# Designing a minibinder for a DUF4262 domain-containing protein from Pseudonocardia

Target: MCAMCASESYEQVVADLAETVREHGWAVRVVYGTGRRPPWAYTVGLGSSGLPELVVTGLPAERAVDLLNDVAEHVLDAGVAPRPGERAAAALEYVEVAEPDAHLVHAVALYGEGRRAVQVVWADEAGRWPWDPAAGGVQPVLGPRSPDAPPLT

Starting binder: NEKIHLSELLETFKKMIKSLSPKVRQAIKKILDSGFELSEEEFKELVKKLSEDEADDAMFYILNFLRAMGASVSSIESVKEEMTSIIKALQ

Predicted structure:
Amino acid sequence: MCAMCASESYEQVVADLAETVREHGWAVRVVYGTGRRPPWAYTVGLGSSGLPELVVTGLPAERAVDLLNDVAEHVLDAGVAPRPGERAAAALEYVEVAEPDAHLVHAVALYGEGRRAVQVVWADEAGRWPWDPAAGGVQPVLGPRSPDAPPLT
Amino acid sequence: NEKIHLSELLETFKKMIKSLSPKVRQAIKKILDSGFELSEEEFKELVKKLSEDEADDAMFYILNFLRAMGASVSSIESVKEEMTSIIKALQ
């Protein structure tokens, strides 16, 4: 297997990310899923504006990127950190990520440890949240649900 | 400077794999130490010692480490197809 054939260098990856963050305020990274592990995505760069990075799990890459770009734009415009338990939309709820440094590889590489991350948790087409036992585990939630969150619906 | 950034990346991956079984961690470490220059036969030998779930876990972390190191999307898809085929063949 020649996985690094036709690959960028690590330096180029870091430089491209830093440029995107400089030009657009954040970049989005995708973590690929396998048969056993759902994919996720996260932002890099919002921490430079004093805001938590954003995370989403369980969505295909294109949808995850679109969602994070939409939410990041709103958060940056407002200039106010998402509150755990707050609803970004009827089907979107924020959760504080318990161990952000273990999930946000390129954010740690660029900015060091200790940055906050907030997951954008989504309800499915049936209005089902991942805390519902029938949801099937397709959306890992990376921290405890806020006790201040509204009732599930 | 390059070594310092790679050192940070490796430390983060070490934290990510801490919850995995010793067998899976050892397999991932062996592949990382080889610089990802394992032959198909060497990969088969590592996977033979793993359950299907353990092999999938190893594949997940290997692919995402490669992507973090700068492997192109097309390279990742190719390696994923290759690794998945080998894992299936060894069931």
């Amino acid at each position: 297997m020649c996985a690094m054939c036709a690959s960028e260098s690590y330096e180029q990856v870091v430089a491209d990310l830093a440029e995107t963050v400089r030009e657009h305020g954040w970049a989005v990274r995708v973590v690929y899923g396998t048969g056993r592990r759902p994919p996720w995505a996260y932002t890099v760069g919002l921490g430079s504006s004093g805001l938590p990075e954003l995370v989403v799990t369980g969505l295909p890459a294109e949808r995850a990127v679109d969602l994070l770009n939409d939410v990041a734009e709103h958060v940056l415009d407002a200039g106010v950190a998402p509150r755990p338990g707050e609803r970004a939309a009827a089907a979107l709820e924020y959760v504080e990520v318990a161990e952000p440094d273990a999930h946000l590889v390129h954010a740690v590489a660029l900015y060091g440890e200790g940055r906050r991350a907030v997951q954008v948790v989504w309800a499915d087409e049936a209005g089902r949240w991942p805390w519902d036992p029938a949801a099937g585990g397709v959306q890992p939630v990376l921290g405890p649900r806020s006790p201040d969150a509204p009732p599930l619906t | 400077n390059e070594k310092i950034h790679l050192s940070e990346l490796l430390e983060t991956f070490k934290k990510m794999i801490k919850s995995l079984s010793p067998k899976v961690r050892q397999a991932i470490k062996k592949i990382l130490d080889s610089g990802f220059e394992l032959s198909e036969e060497e990969f088969k030998e590592l996977v033979k010692k793993l359950s299907e779930d353990e092999a999938d876990d190893a594949m997940f972390y290997i692919l995402n480490f490669l992507r973090a190191m700068g492997a192109s999307v097309s390279s990742i898809e190719s390696v994923k197809e290759e690794m998945t085929s080998i894992i299936k063949a060894l069931q």

All the structures and outcomes we will look at were computed, and none was measured in a laboratory.

## Trial 1: D53P/N64E

We begin in the binder's fourth helix. D53 formed a salt bridge with the target's R36, while N64 lay against target V31 and Y32 and hydrogen-bonded to the Y32 backbone.

With D53P/N64E, predicted binding was reduced, and the binder could not be placed reliably. Proline removes the charge and can strain a helix, and glutamate cannot donate hydrogen bonds as asparagine does, so either could have been responsible.

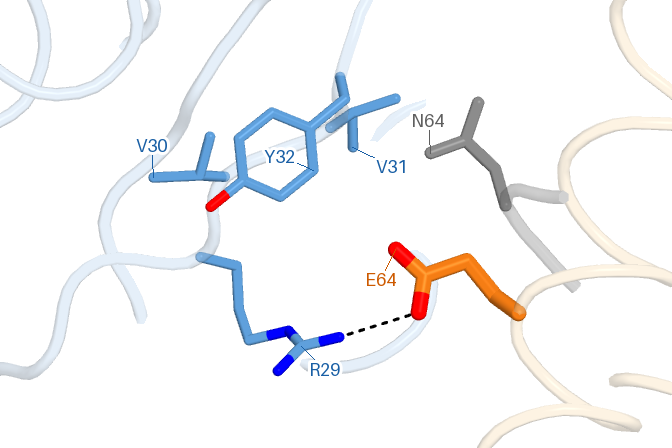
N64E beside target R29, V30, V31 and Y32, with the old side chain gray, the new one orange and target residues blue. Here and below, any dashes link polar atoms that lie close in one sampled model; the discussion ignores those that don't recur across predictions.

## Trial 2: L6Y

L6, in the binder's first helix, only grazed the target's Y10. With tyrosine there, predicted binding was unchanged. The ring hardly reached Y10 either, and although binder I4 gained contacts with target Y10, A109 and L110, we kept the starting design.

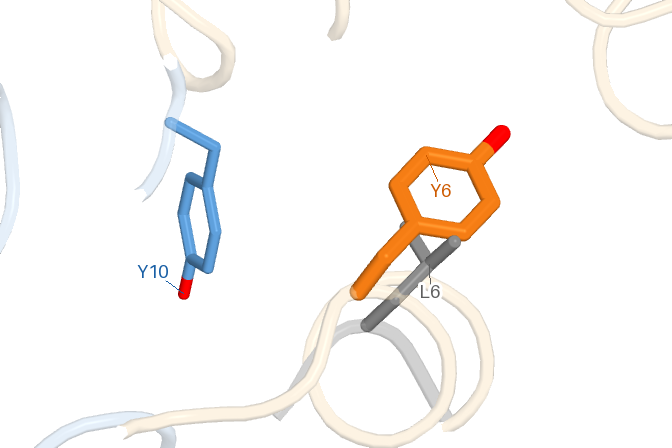
L6Y near target Y10.

## Trial 3: R67S

Back in the fourth helix, R67 rested on the target's Y32, close to the positively charged target R29.

Serine was predicted to improve binding, and R67S entered the working design. S67 kept the Y32 contact and made a backbone hydrogen bond to R29. Relief of repulsion between the arginines is the likely explanation. Binder I4 also gained contacts, but the same ones had brought no benefit in trial 2.

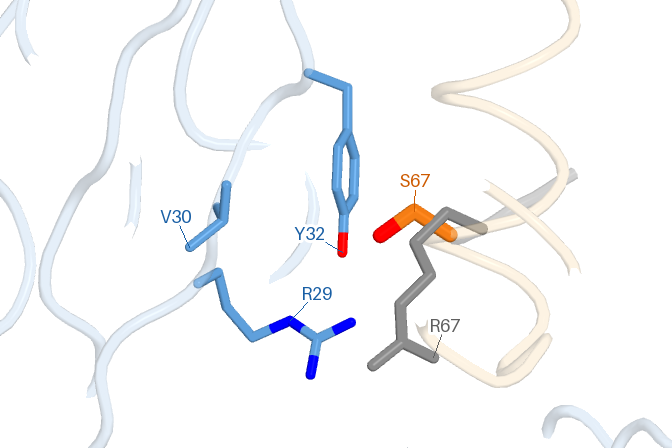
R67S with target R29, V30 and Y32.

## Trial 4: D56Y/L63R

In the same helix, D56 hydrogen-bonded to the target's T34 and the backbone of G35 and R36. Binder L63 just brushed T34.

Predicted binding was sharply reduced, and no dependable pose emerged. Tyrosine may have disrupted the hydrogen bonds, or arginine may have been unwelcome near the target's own arginines. We cannot separate the two.

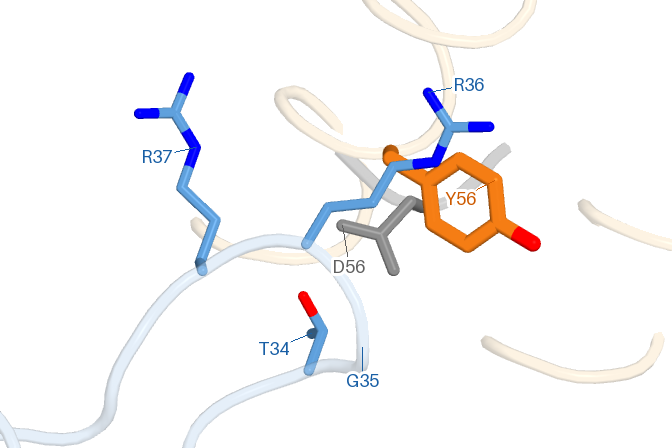
D56Y at target T34, G35, R36 and R37.

## Trial 5: L10E/A68S

The binder's L10, in the first helix, had no consistent contact with the target. A68, in the fourth, made a backbone hydrogen bond to target H106.

Together these changes improved predicted binding, and both were carried forward. The pose shifted, with S68 settling against target Y10 and E10 grazing it. Binder L6 reached target E11, while binder K15 lost its salt bridge to target E113. Perhaps the new seating suited the surface better, but neither change can take the credit alone.

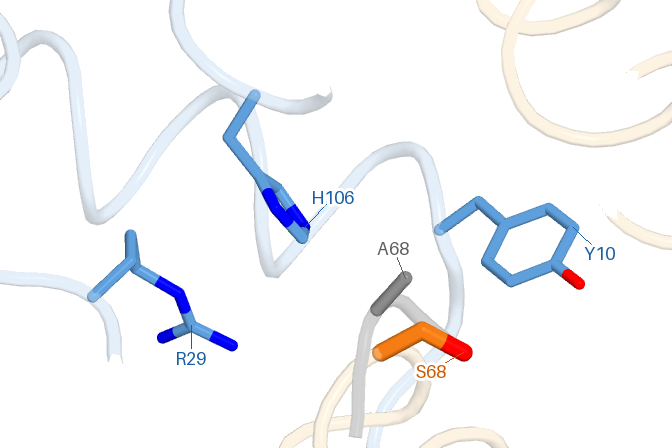
A68S with target Y10, R29 and H106.

## Trial 6: I76V

I76, in the binder's fifth helix, leaned on the target's Y32. Shortening it to valine left predicted binding unchanged, so isoleucine stayed. The pose moved, but V76 still met Y32 and binder E77 joined it, suggesting that the smaller hydrophobic side chain was enough.

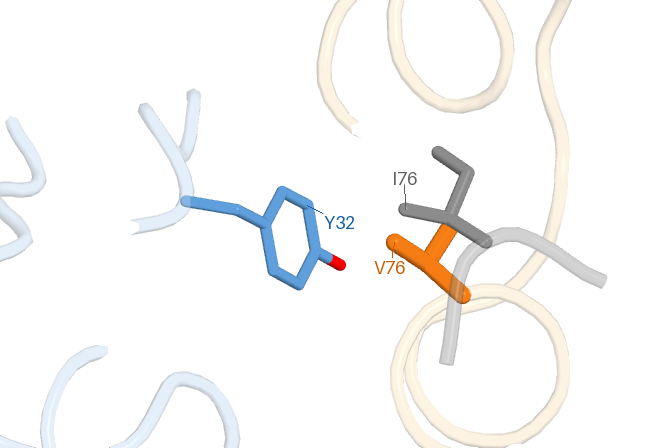
I76V against target Y32.

## Trial 7: F60W

Now consider F60, which sat in the fourth helix against the target's V31, T34 and R37.

Tryptophan made no difference to predicted binding, and the working design kept phenylalanine. Of those partners W60 retained only R37, while binder L9 and T12 gained contacts with target A109 and V105. Another large aromatic ring was apparently an adequate substitute.

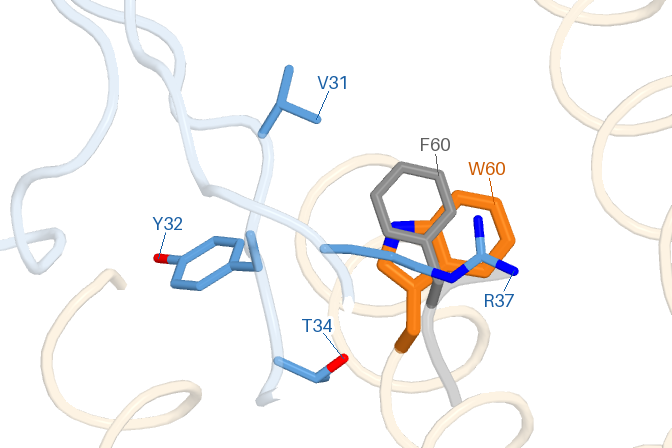
F60W among target V31, Y32, T34 and R37.

## Trial 8: V73I

V73, in the binder's fifth helix, made only glancing contact with the target's Y32.

With isoleucine, predicted binding was improved, and V73I joined the working design. I73 reached target A61, probably because its extra carbon spanned a gap to that small hydrophobic side chain.

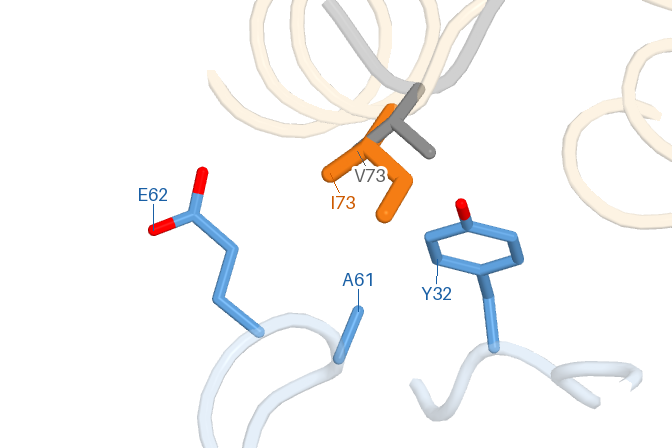
V73I with target Y32, A61 and E62.

## Trial 9: I4E

In the binder's opening loop, I4 touched the target's V14. Predicted binding held steady with glutamate, and the change was not kept. E4 found no lasting partner, which suggests that little depended on this hydrophobic contact.

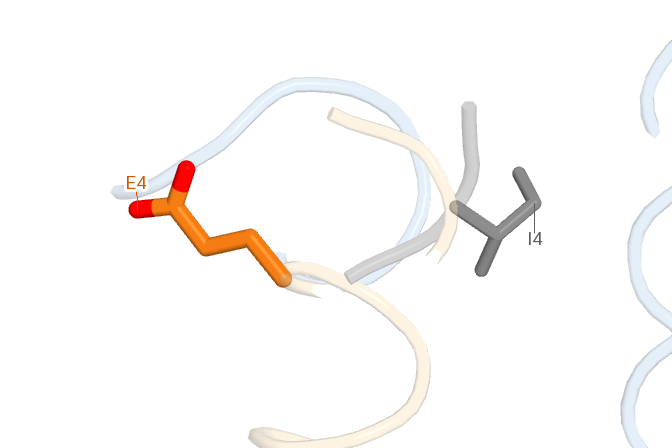
I4E, with the old binder laid onto the new pose and no target residue close enough to draw.

## Trial 10: L9M

L9, in the binder's first helix, nestled among the target's Y10, V105, H106 and A109.

Methionine left predicted binding unchanged, and leucine remained. Notice that M9 kept only the Y10 contact. Leucine's broader packing may have mattered less than its appearance suggested.

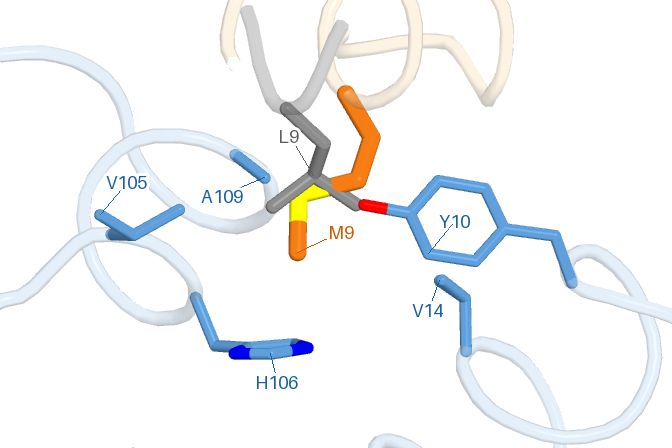
L9M with target Y10, V14, V105, H106 and A109.

## Trial 11: G70E

G70, in the loop after the binder's fourth helix, scarcely met the target's V13.

Glutamate was predicted neither to improve nor to impair binding, so we kept glycine. E70 lay against V13 but brought its negative charge near target E8 and D16. Packing and repulsion may have cancelled out.

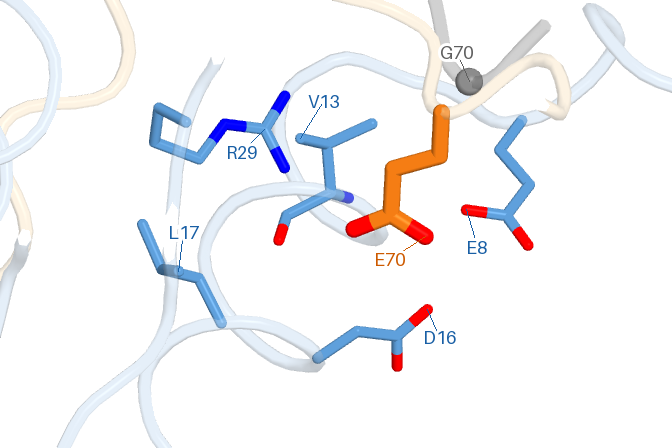
G70E near target E8, V13 and D16.

## Trial 12: D56W/E77L

Binder D56 was hydrogen-bonded to the target's T34 and G35 backbone and lay against R36. E77, in the fifth helix, skimmed target Y32 and A61.

This pair was predicted to impair binding severely. W56 covered T34, G35 and R36 without the hydrogen bonds, L77 rested on Y32, and binder I73 lost target A61. Trading polar bonds for bulk plausibly hurt, although E77L may have contributed.

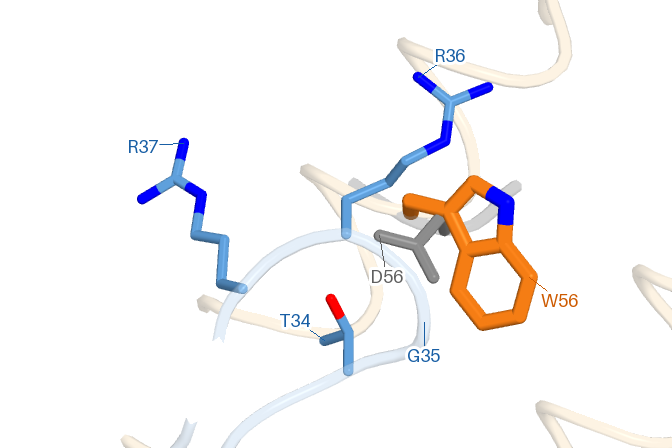
D56W at target T34, G35, R36 and R37.

## Trial 13: L9Q

We return to the binder's L9, still surrounded by target Y10, V105, H106 and A109.

Even with polar glutamine, predicted binding was unchanged, and the working design stayed as it was. Like methionine, Q9 held on to Y10 alone, so this position did not seem to demand a hydrophobic side chain.

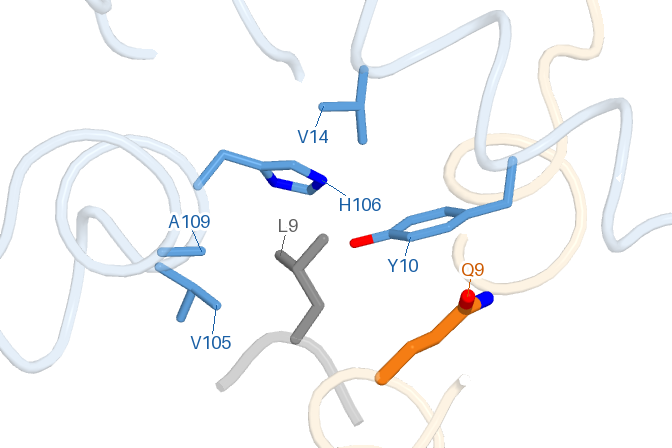
L9Q with target Y10, V14, V105, H106 and A109.

## Trial 14: D56Q

Here binder D56 changed by itself, from the same position bonded to target T34 and G35 and resting on R36.

Glutamine reduced predicted binding and was set aside. It kept the hydrogen bond to the G35 backbone but lost T34 and R36. A short, negative side chain probably fitted this arginine-bearing loop best, which also agrees with the trials involving tyrosine and tryptophan.

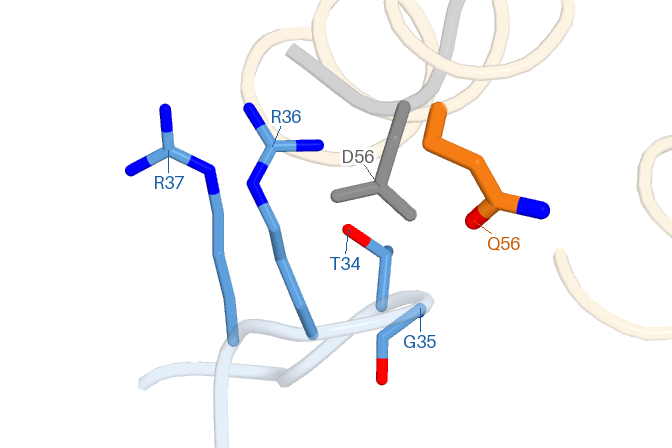
D56Q at target T34, G35, R36 and R37.

## Trial 15: L6A/M69Q/S72T

Binder L6 lay on the target's Y10. M69, ending the fourth helix, touched target A6 and made a backbone hydrogen bond to target S9. S72, in the following binder loop, had no regular partner.

Predicted binding was improved, and all three changes were carried forward. Binder A6 now met target Y10, E11 and V14, Q69 made only light contacts, and T72 still had no partner. Elsewhere, binder L9 reached target V14, and D56 gained a salt bridge with target R37. Alanine may have let the first helix sit closer, but no variant isolated its effect.

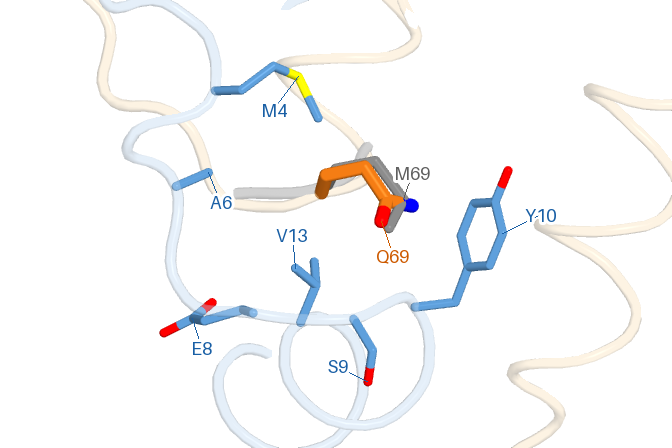
M69Q near target A6, E8, S9, Y10 and V13.

## Trial 16: H5P

H5, just before the binder's first helix, shared a backbone-to-backbone hydrogen bond with the target's A109.

Proline was predicted to impair binding, so histidine stayed. P5 had no stable contact, and binder L9 and F13 lost target V14 and Y10, respectively. Proline lacks a backbone NH and restricts the chain's shape, either of which could have broken the bond.

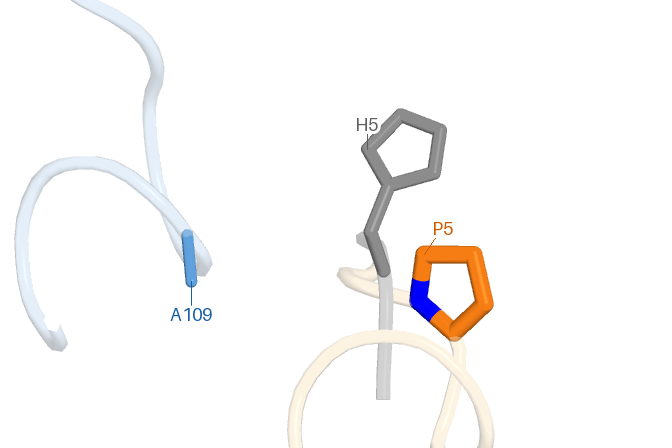
H5P beside target A109.

## Trial 17: K29Q

The binder's K29, in its second helix, made no sustained contact with the target. With glutamine, predicted binding was unchanged, and lysine was retained. Q29 made no such contact either, as we might expect away from the interface.

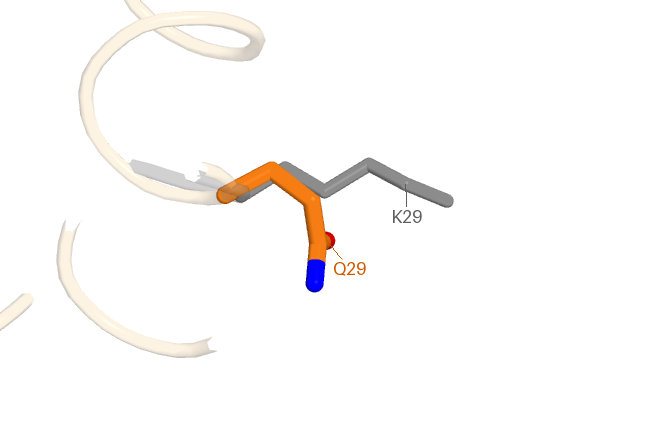
K29Q, with no target residue close enough to draw.

## Trial 18: F60A

Binder F60 still lay against the target's V31, T34 and R37.

Alanine greatly reduced predicted binding and was not kept. A60 touched only R37. That was also true of tryptophan, which was tolerated, so the list of partners does not explain the difference. More likely, a large ring filled space that alanine left empty.

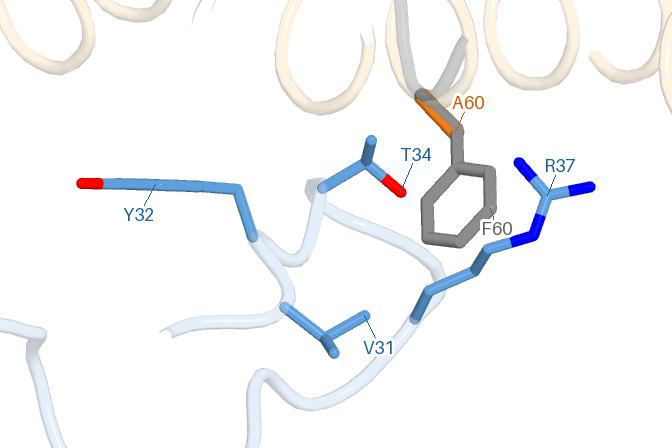
F60A among target V31, Y32, T34 and R37.

## What the predictions favor

The best design came from trial 15 and carried L6A/L10E/R67S/A68S/M69Q/S72T/V73I. Its predicted binding was greatly improved over the start, and its interface was modelled with confidence.

Final binder: NEKIHASELEETFKKMIKSLSPKVRQAIKKILDSGFELSEEEFKELVKKLSEDEADDAMFYILNFLSSQGATISSIESVKEEMTSIIKALQ

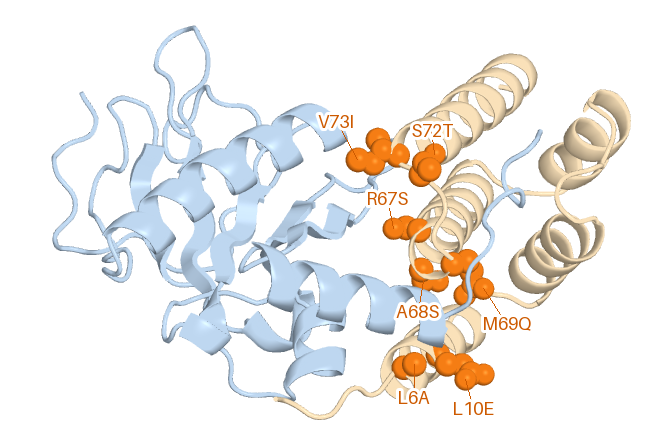
The whole final complex, with the target pale blue, the binder pale orange and side chains that differ from the start as orange spheres.

So what does this target want? The predictions favor a fourth helix fitted closely to the target's stretch from R29 to R37. That means aspartate at binder position 56 to bond with the T34 to R37 loop, a large aromatic at 60, and a small neutral residue such as serine at 67, beside target R29. Binder D53 and D57 supplied further salt bridges and N64 a hydrogen bond to the target backbone, though none was tested alone.

Around that core, the predictions favor isoleucine at binder position 73 to reach target A61, and a backbone at position 5 free to bond with target A109. Small residues at 6 and 68 sat well against target Y10, but arrived with other changes. Binder positions 4, 9, 29, 70 and 76 tolerated the replacements tried.

The things to avoid, by these predictions, are a positive charge facing target R29, proline at binder position 5, a longer uncharged side chain at 56, and the loss of the ring at 60.